Interviewer: The target is the EthD domain-containing protein from Alphaproteobacteria, with the sequence MYKIMWLLRRKPGISLEQFRHHYETTHSVLGQKYLGHLIESYVRNYDLANAEGAEPAARTSGFDCITEWVLPDEGAMDEIMRILHDPVIGKLFHEDEEHFLDRNSVTLVRCDSRDTGSGDGAETLRLFAKQT
The starting minibinder has the sequence MLKKLSKRQFRKVVRKIARNISEDEDLDENKKTELLNLLSFLLRMAESGEMRLALKFLTKEELKALEKYVDDEESKGVIKAVYEAFEEYKKEQ

The two are predicted to dock like this:
Amino acid sequence: MYKIMWLLRRKPGISLEQFRHHYETTHSVLGQKYLGHLIESYVRNYDLANAEGAEPAARTSGFDCITEWVLPDEGAMDEIMRILHDPVIGKLFHEDEEHFLDRNSVTLVRCDSRDTGSGDGAETLRLFAKQT
Amino acid sequence: MLKKLSKRQFRKVVRKIARNISEDEDLDENKKTELLNLLSFLLRMAESGEMRLALKFLTKEELKALEKYVDDEESKGVIKAVYEAFEEYKKEQ
């Protein structure tokens, strides 16, 4: 498993709702068409603190969306980067990003992910108690 | 029209078309991969309930390329429904 996070800010002058609408109806679909076969999980996490009518937060992330990709391995990421550098496909992505994204602030995080897991503590202990 | 297609029926037809593409001994391997990735895209969008959004990124050439591998009445019906939805979408643009 190889996890990527894209830290994204909306284009200046648009609302979070406009940013989300474009991402969900256009940019993510473009991503599914050209990259979806390489991505096991494609999740867009919008920061609720930035929504219209949200309660003021003491701190914010500074980003409107954190997009998660779960990939099978680094080879999938290498292939994604090759596709995104294709002159034709790369232009489609670049031009679409100009509609909704602050491209100068895009931040890529390649994750060393550590998962402790979680479960129903009481149920787990009952199962262990039944084992001899 | 697209609302009338069950997810199970669409998946079944996609599997048939993918098999026919894979079995074409005359088709270039890069072209096979391209067509299989296109089918995978359509299936993901159909299963998520977002097939109408996928129409935005289809081309007539891509649909015609898939039609070459349609060989039974069920598959013809499904692909025709997609093609008709695509044509209706393009008229609204």
All structures and effects discussed here come from a structure prediction model and its view of the interface, and no experiment has confirmed them. The first candidate carries one substitution in the binder, R8E on helix 1. What does R8 do, and what happens?

Designer: R8 has no steady contact with the target. Reversing its charge is predicted to be harmless, with no real change in binding. E8 makes no steady contact either, so the likely reason is simply that this side chain sits away from the interface. The starting design stays the template.

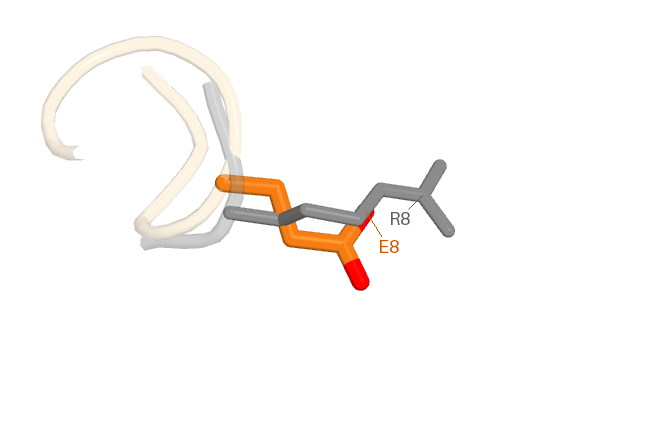
Close-up of R8E, with the old side chain in gray and the new one in orange; no target residue, which would be blue, is close enough to be drawn. Here and below, any dashes link polar atoms that lie close in one sampled model; the text follows the consensus of the predictions, so the two can differ.

Interviewer: The next candidate is R52Q, on the binder's helix 3. Is that residue any closer?

Designer: Not by its contacts: R52 touches nothing steadily on the target. Even so, R52Q is predicted to improve binding. Q52 makes no steady contact either, so the contacts don't explain the gain. The substitution removes a positive charge, but whether that matters here is open. R52Q is carried forward into the template.

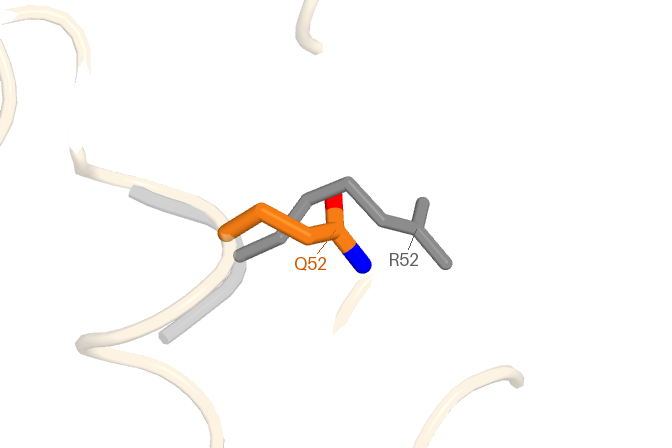
Close-up of R52Q; no target residue is close enough to be drawn.

Interviewer: Now S48Q, near the end of helix 2, which swaps a small polar side chain for a longer one. What is S48 doing beforehand?

Designer: Nothing steady at the interface. The substitution is predicted to destabilize the complex, although Q48 gains a hydrogen bond to the target's Q32. Elsewhere, the binder's R44 loses its hydrogen bond to Q32 and M45 no longer packs on it, while K56 picks up a hydrogen bond to the backbone of T25. A likely reading is that Q48 competes with its neighbors for the same target residue. The template keeps S48.

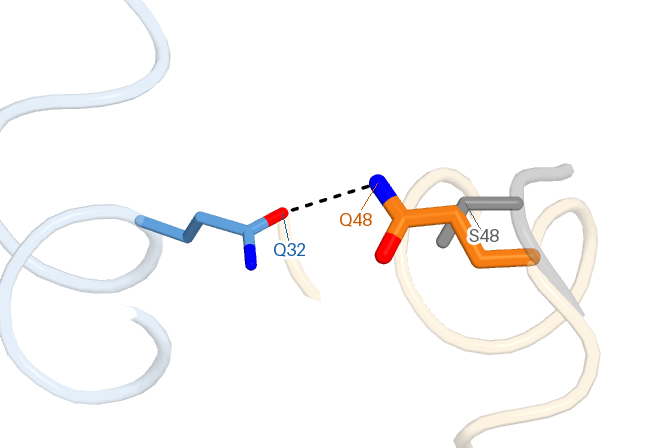
Close-up of S48Q beside the target's Q32.

Interviewer: The following candidate makes four substitutions at once: R44Q and M45V on helix 2, K56N and F57W on helix 3. What do the old residues hold?

Designer: A good share of the interface. R44 hydrogen-bonds to the side chain and backbone of the target's Q32 and packs on G36. M45 packs on V29 and Q32, and K56 hydrogen-bonds to T26. F57 lies against T26, V29 and L30, while its own backbone hydrogen-bonds to K33.

Together the four are predicted to be strongly harmful. W57 keeps F57's contacts and adds D96 and a hydrogen bond to the backbone of T26. The other three give ground: Q44 keeps only the bond to Q32's side chain, V45 just grazes Q32, and N56 hardly meets T26. The smaller side chains probably reach less of the target, but the set can't show which substitution costs most. The template is unchanged.

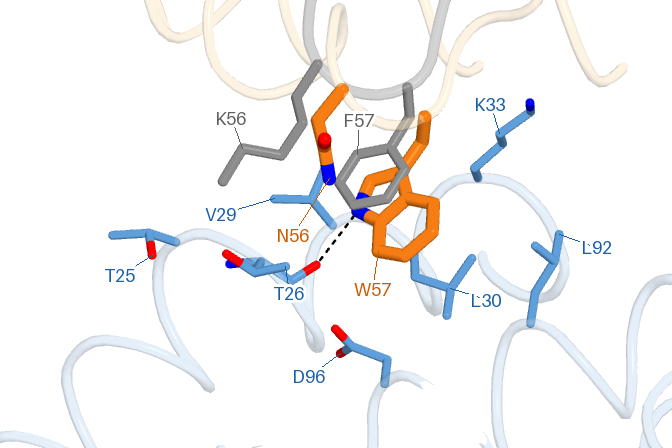
Close-up of F57W and K56N, with the target's T25, T26, V29, L30, K33, L92 and D96.

Interviewer: K56 returns in the next candidate, as K56P, along with E67Q on helix 4, V70A in a loop and K76R on helix 5. What is at stake?

Designer: Only K56's hydrogen bond to the target's T26, since the other three residues have no steady contact. The set is predicted to be harmless, leaving binding about where it was. P56 makes no steady contact, as expected of a side chain that can't form hydrogen bonds, and the remaining three stay clear of the target. The inference is that K56's bond contributes little. The template stands.

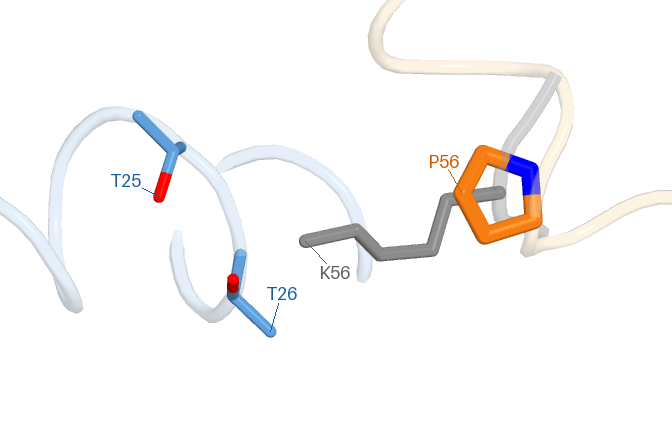
Close-up of K56P near the target's T25 and T26.

Interviewer: Then come A46H and S48Q on helix 2, with E50Q and L53D on helix 3. S48Q has already been tried alone. What do the others touch?

Designer: A46 and E50 make no steady contact, and neither does S48. L53 packs on the target's T25 and V29.

This combination is predicted to stabilize the complex. Q50 now hydrogen-bonds to the backbone of E24, and Q48 hydrogen-bonds to Q32. D53 keeps its contact with T25 but gives up V29, while H46 touches nothing steadily. One plausible contribution is charge: E50 is acidic and so is the target's E24, whereas Q50 is neutral. Still, the four arrive together, and S48Q alone is predicted to impair binding, so no single substitution can claim the gain. All four join R52Q in the template.

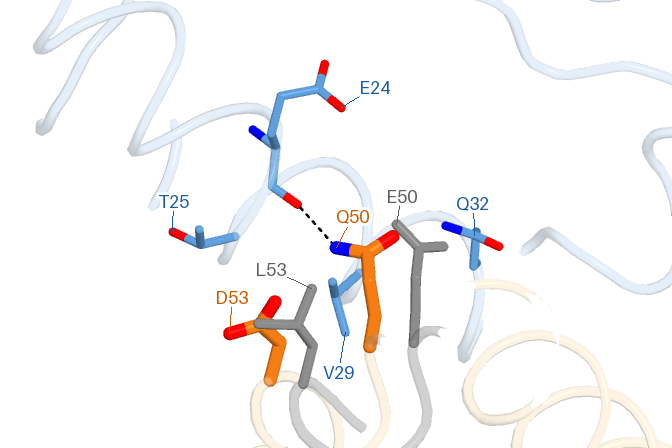
Close-up of L53D and E50Q, with the target's E24, T25, V29 and Q32.

Interviewer: From that template, the next candidate combines R44H on helix 2 with D53N, A54D and F57L on helix 3. What do these positions contribute?

Designer: R44 hydrogen-bonds to the backbone of the target's Q32 and packs on G36. D53 packs on T25, and A54 only grazes V29. F57 covers T26, V29 and L30, with its backbone bonded to K33.

The set is predicted to destabilize the complex severely. The model no longer places the binder with confidence, so there are no new contacts to read. Losing F57's aromatic ring is a reasonable suspect, but the other three changes can't be cleared. The template holds.

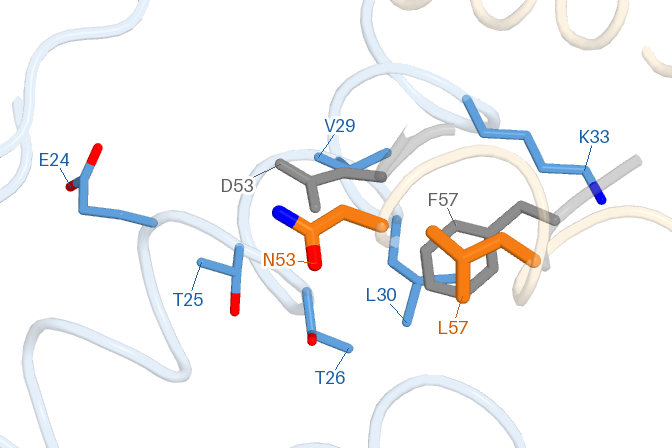
Close-up of F57L and D53N, with the target's E24, T25, T26, V29, L30 and K33.

Interviewer: D53N appears again, now with I17M on helix 1, F41W on helix 2 and K56P on helix 3. What does F41 do?

Designer: F41 packs on the target's V29, Q32 and K33. D53 rests on T25, K56 hydrogen-bonds to T26 and to the backbone of T25, and I17 has no steady contact.

The candidate is predicted to leave binding essentially unchanged. W41 keeps all three of F41's contacts and adds a hydrogen bond to the backbone of V29. N53 still packs on T25, P56 loses both hydrogen bonds, and M17 stays out of reach. Tryptophan is also large and aromatic, which probably lets it stand in for phenylalanine. With no gain, the template keeps its own residues.

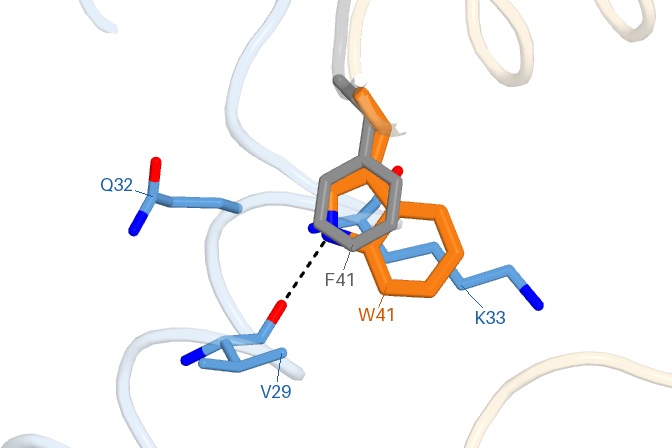
Close-up of F41W against the target's V29, Q32 and K33.

Interviewer: A single substitution next: A54L on helix 3. Does a larger hydrophobic side chain reach further?

Designer: A54 just grazes the target's V29. A54L is predicted to impair binding, and L54 does no more than graze V29 itself. The contacts don't account for the loss, though the extra bulk may fit poorly there. A54 remains in the template.

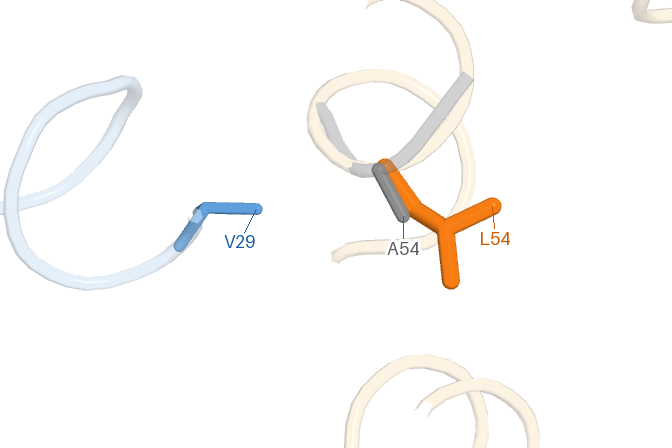
Close-up of A54L near the target's V29.

Interviewer: L58P is also a lone substitution, in the loop right after F57. What does L58 touch?

Designer: Only the target's K33, and lightly. L58P is predicted to be severely harmful, and the model finds no reliable placement for the binder. Proline restricts the backbone, so it may disturb the stretch that positions neighboring F57. The template keeps L58.

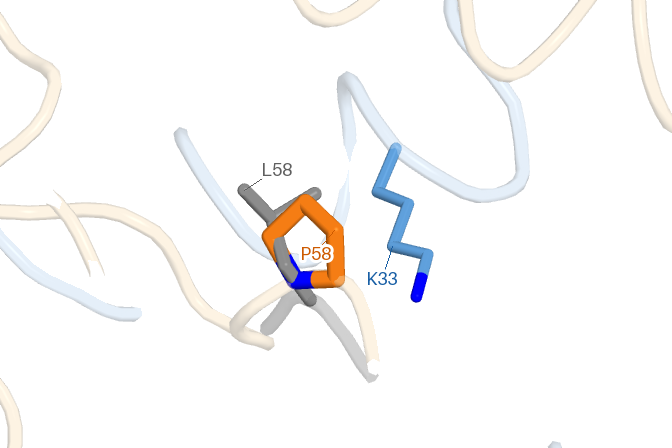
Close-up of L58P, laid onto the earlier design's pose, with the target's K33.

Interviewer: The next set is R44Y on helix 2 with Q50Y, D53T and F57S on helix 3. What do those residues give the template?

Designer: R44 holds the backbone of the target's Q32 and packs on G36, Q50 hydrogen-bonds to the backbone of E24, and D53 packs on T25. F57 covers T26, V29 and L30 and makes its backbone bond to K33.

Together the substitutions are predicted to destabilize the complex greatly, with no trustworthy docking left to inspect. Serine is small and polar, so S57 probably can't replace F57's hydrophobic cover, though the blame may be shared. Nothing carries forward.

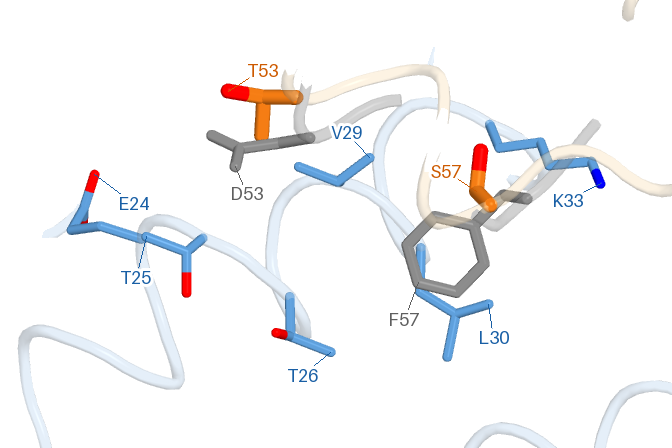
Close-up of F57S and D53T, with the target's E24, T25, T26, V29, L30 and K33.

Interviewer: Another four: F41W on helix 2, then D53T, K56L and F57H on helix 3. Which contacts are exposed to change?

Designer: F41's packing on the target's V29, Q32 and K33, D53's on T25, K56's hydrogen bonds to T26 and the backbone of T25, and F57's contacts with T26, V29, L30 and K33.

The candidate is predicted to be very harmful, and the binder's position becomes uncertain. F41W is tolerated in an earlier set, so suspicion falls more on the others. Histidine is more polar than phenylalanine, which may suit this hydrophobic patch poorly. The template doesn't move.

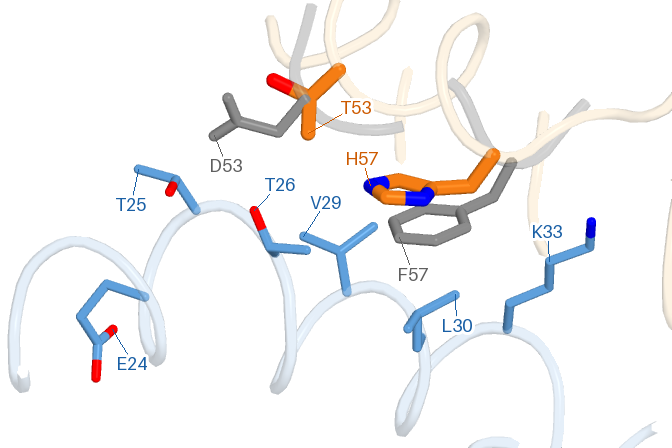
Close-up of F57H and D53T, with the target's E24, T25, T26, V29, L30 and K33.

Interviewer: M1G, S22N, L66V and K90L are spread from one end of the binder to the other. Do any of them meet the target?

Designer: None has a steady contact before the change. The set is predicted to be harmless, and the new residues stay out of contact too. The one shift is at K56, which trades its hydrogen bond to the target's T26 for packing on it. Distance from the interface is the likely reason so little changes. The template remains.

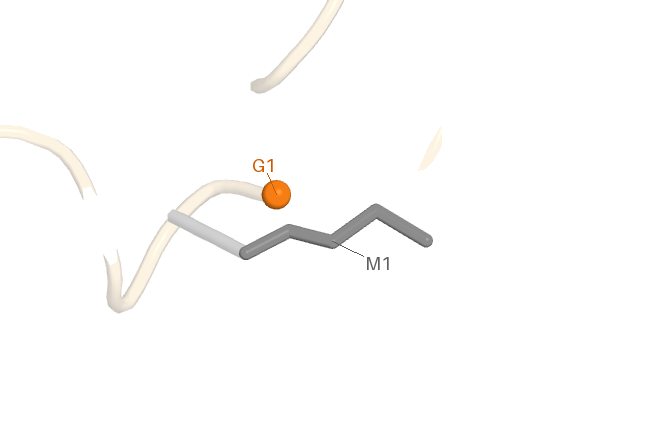
Close-up of M1G; no target residue is close enough to be drawn.

Interviewer: Q50R is a single substitution on helix 3. What does Q50 offer, and does a positive charge help?

Designer: Q50 hydrogen-bonds to the backbone of the target's E24. Q50R is predicted to impair binding, even though R50 keeps that bond and adds one to S28. Its charge sits close to the target's own R44, and the binder's Q48 loses its hydrogen bond to Q32. Repulsion between like charges is the likely cost. The template keeps Q50.

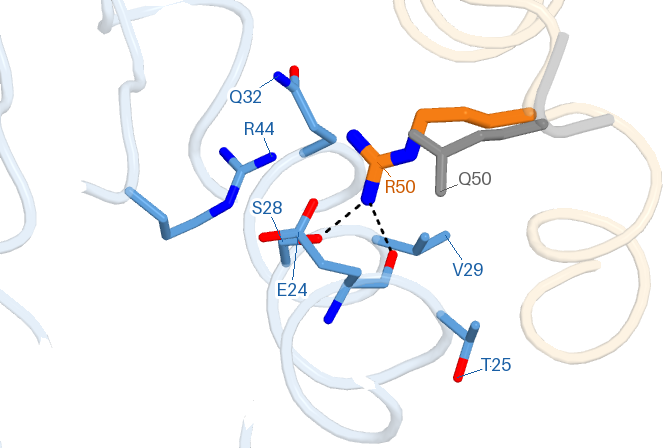
Close-up of Q50R, with the target's E24, T25, S28, V29, Q32 and R44.

Interviewer: Next are N37L, F41V and M45W on helix 2, with F57V on helix 3. What do they replace?

Designer: N37 packs on the target's H37, F41 on V29, Q32 and K33, and M45 on V29 and Q32. F57 contributes its packing on T26, V29 and L30 plus the backbone bond to K33.

The set is predicted to impair binding drastically, and the model can't settle on a pose. Valine is smaller than phenylalanine and has no ring, so two aromatic contacts are probably weakened at once. The template is kept.

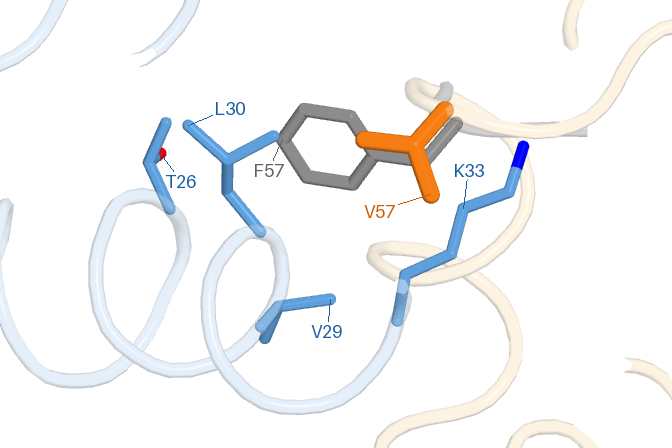
Close-up of F57V, laid onto the earlier design's pose, with the target's T26, V29, L30 and K33.

Interviewer: And M45H on helix 2, Q50S and F57H on helix 3, and E62W on helix 4?

Designer: M45 packs on the target's V29 and Q32, Q50 bonds to the backbone of E24, F57 covers T26, V29 and L30, and E62 forms a salt bridge with K33.

Together they are predicted to destabilize the complex badly, again without a dependable pose. Tryptophan has no charge to pair with K33, so that salt bridge can't survive, but its share of the damage is unknown. The template stands.

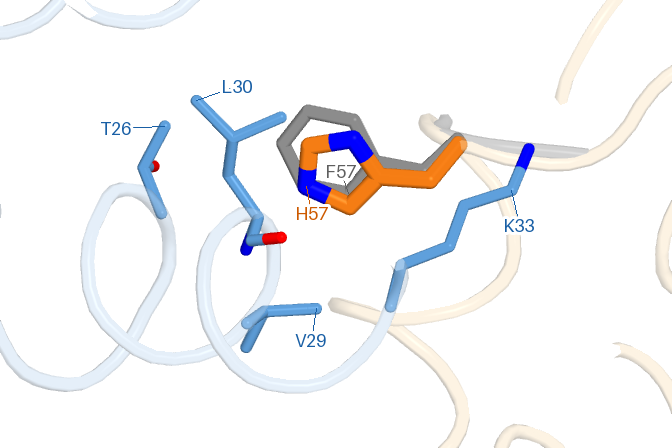
Close-up of F57H, laid onto the earlier design's pose, with the target's T26, V29, L30 and K33.

Interviewer: Which design finishes as the overall best?

Designer: The one combining R52Q with A46H, S48Q, E50Q and L53D, predicted to bind better than the start: MLKKLSKRQFRKVVRKIARNISEDEDLDENKKTELLNLLSFLLRMHEQGQMQDALKFLTKEELKALEKYVDDEESKGVIKAVYEAFEEYKKEQ

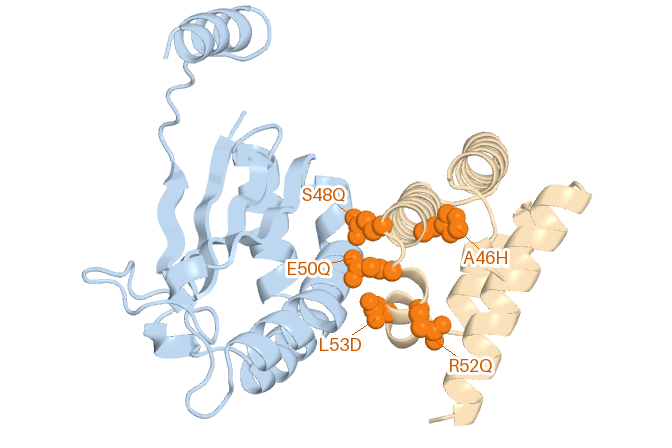
The whole final complex, with the target in pale blue, the binder in pale orange and the side chains that differ from the start as orange spheres.

Interviewer: What does this target want from a binder?

Designer: The predictions favor an aromatic side chain at the center. F57 covers the target's T26, V29 and L30, and every set that replaces it fares far worse, though it is never changed alone. F41 also favors an aromatic, with tryptophan tolerated in one set.

Around them, R44 reaches the backbone of Q32, M45 packs on V29 and Q32, N37 meets H37, and E62 pairs with K33. Changes at these four appear only in sets that fail, so keeping them is the cautious choice rather than a proven need.

Position 50 favors a neutral polar side chain such as glutamine, and an added positive charge near the target's R44 is best avoided. Aspartate suits position 53 beside T25, and asparagine is tolerated there in one set. Glutamine at 48 works only in the company of other changes. K56 looks replaceable, since proline is harmless there in two sets.

It also pays to keep position 54 small and proline out of position 58. Residues far from the target mostly tolerate change, but R52Q is a reminder that a position without contacts can still matter to the prediction.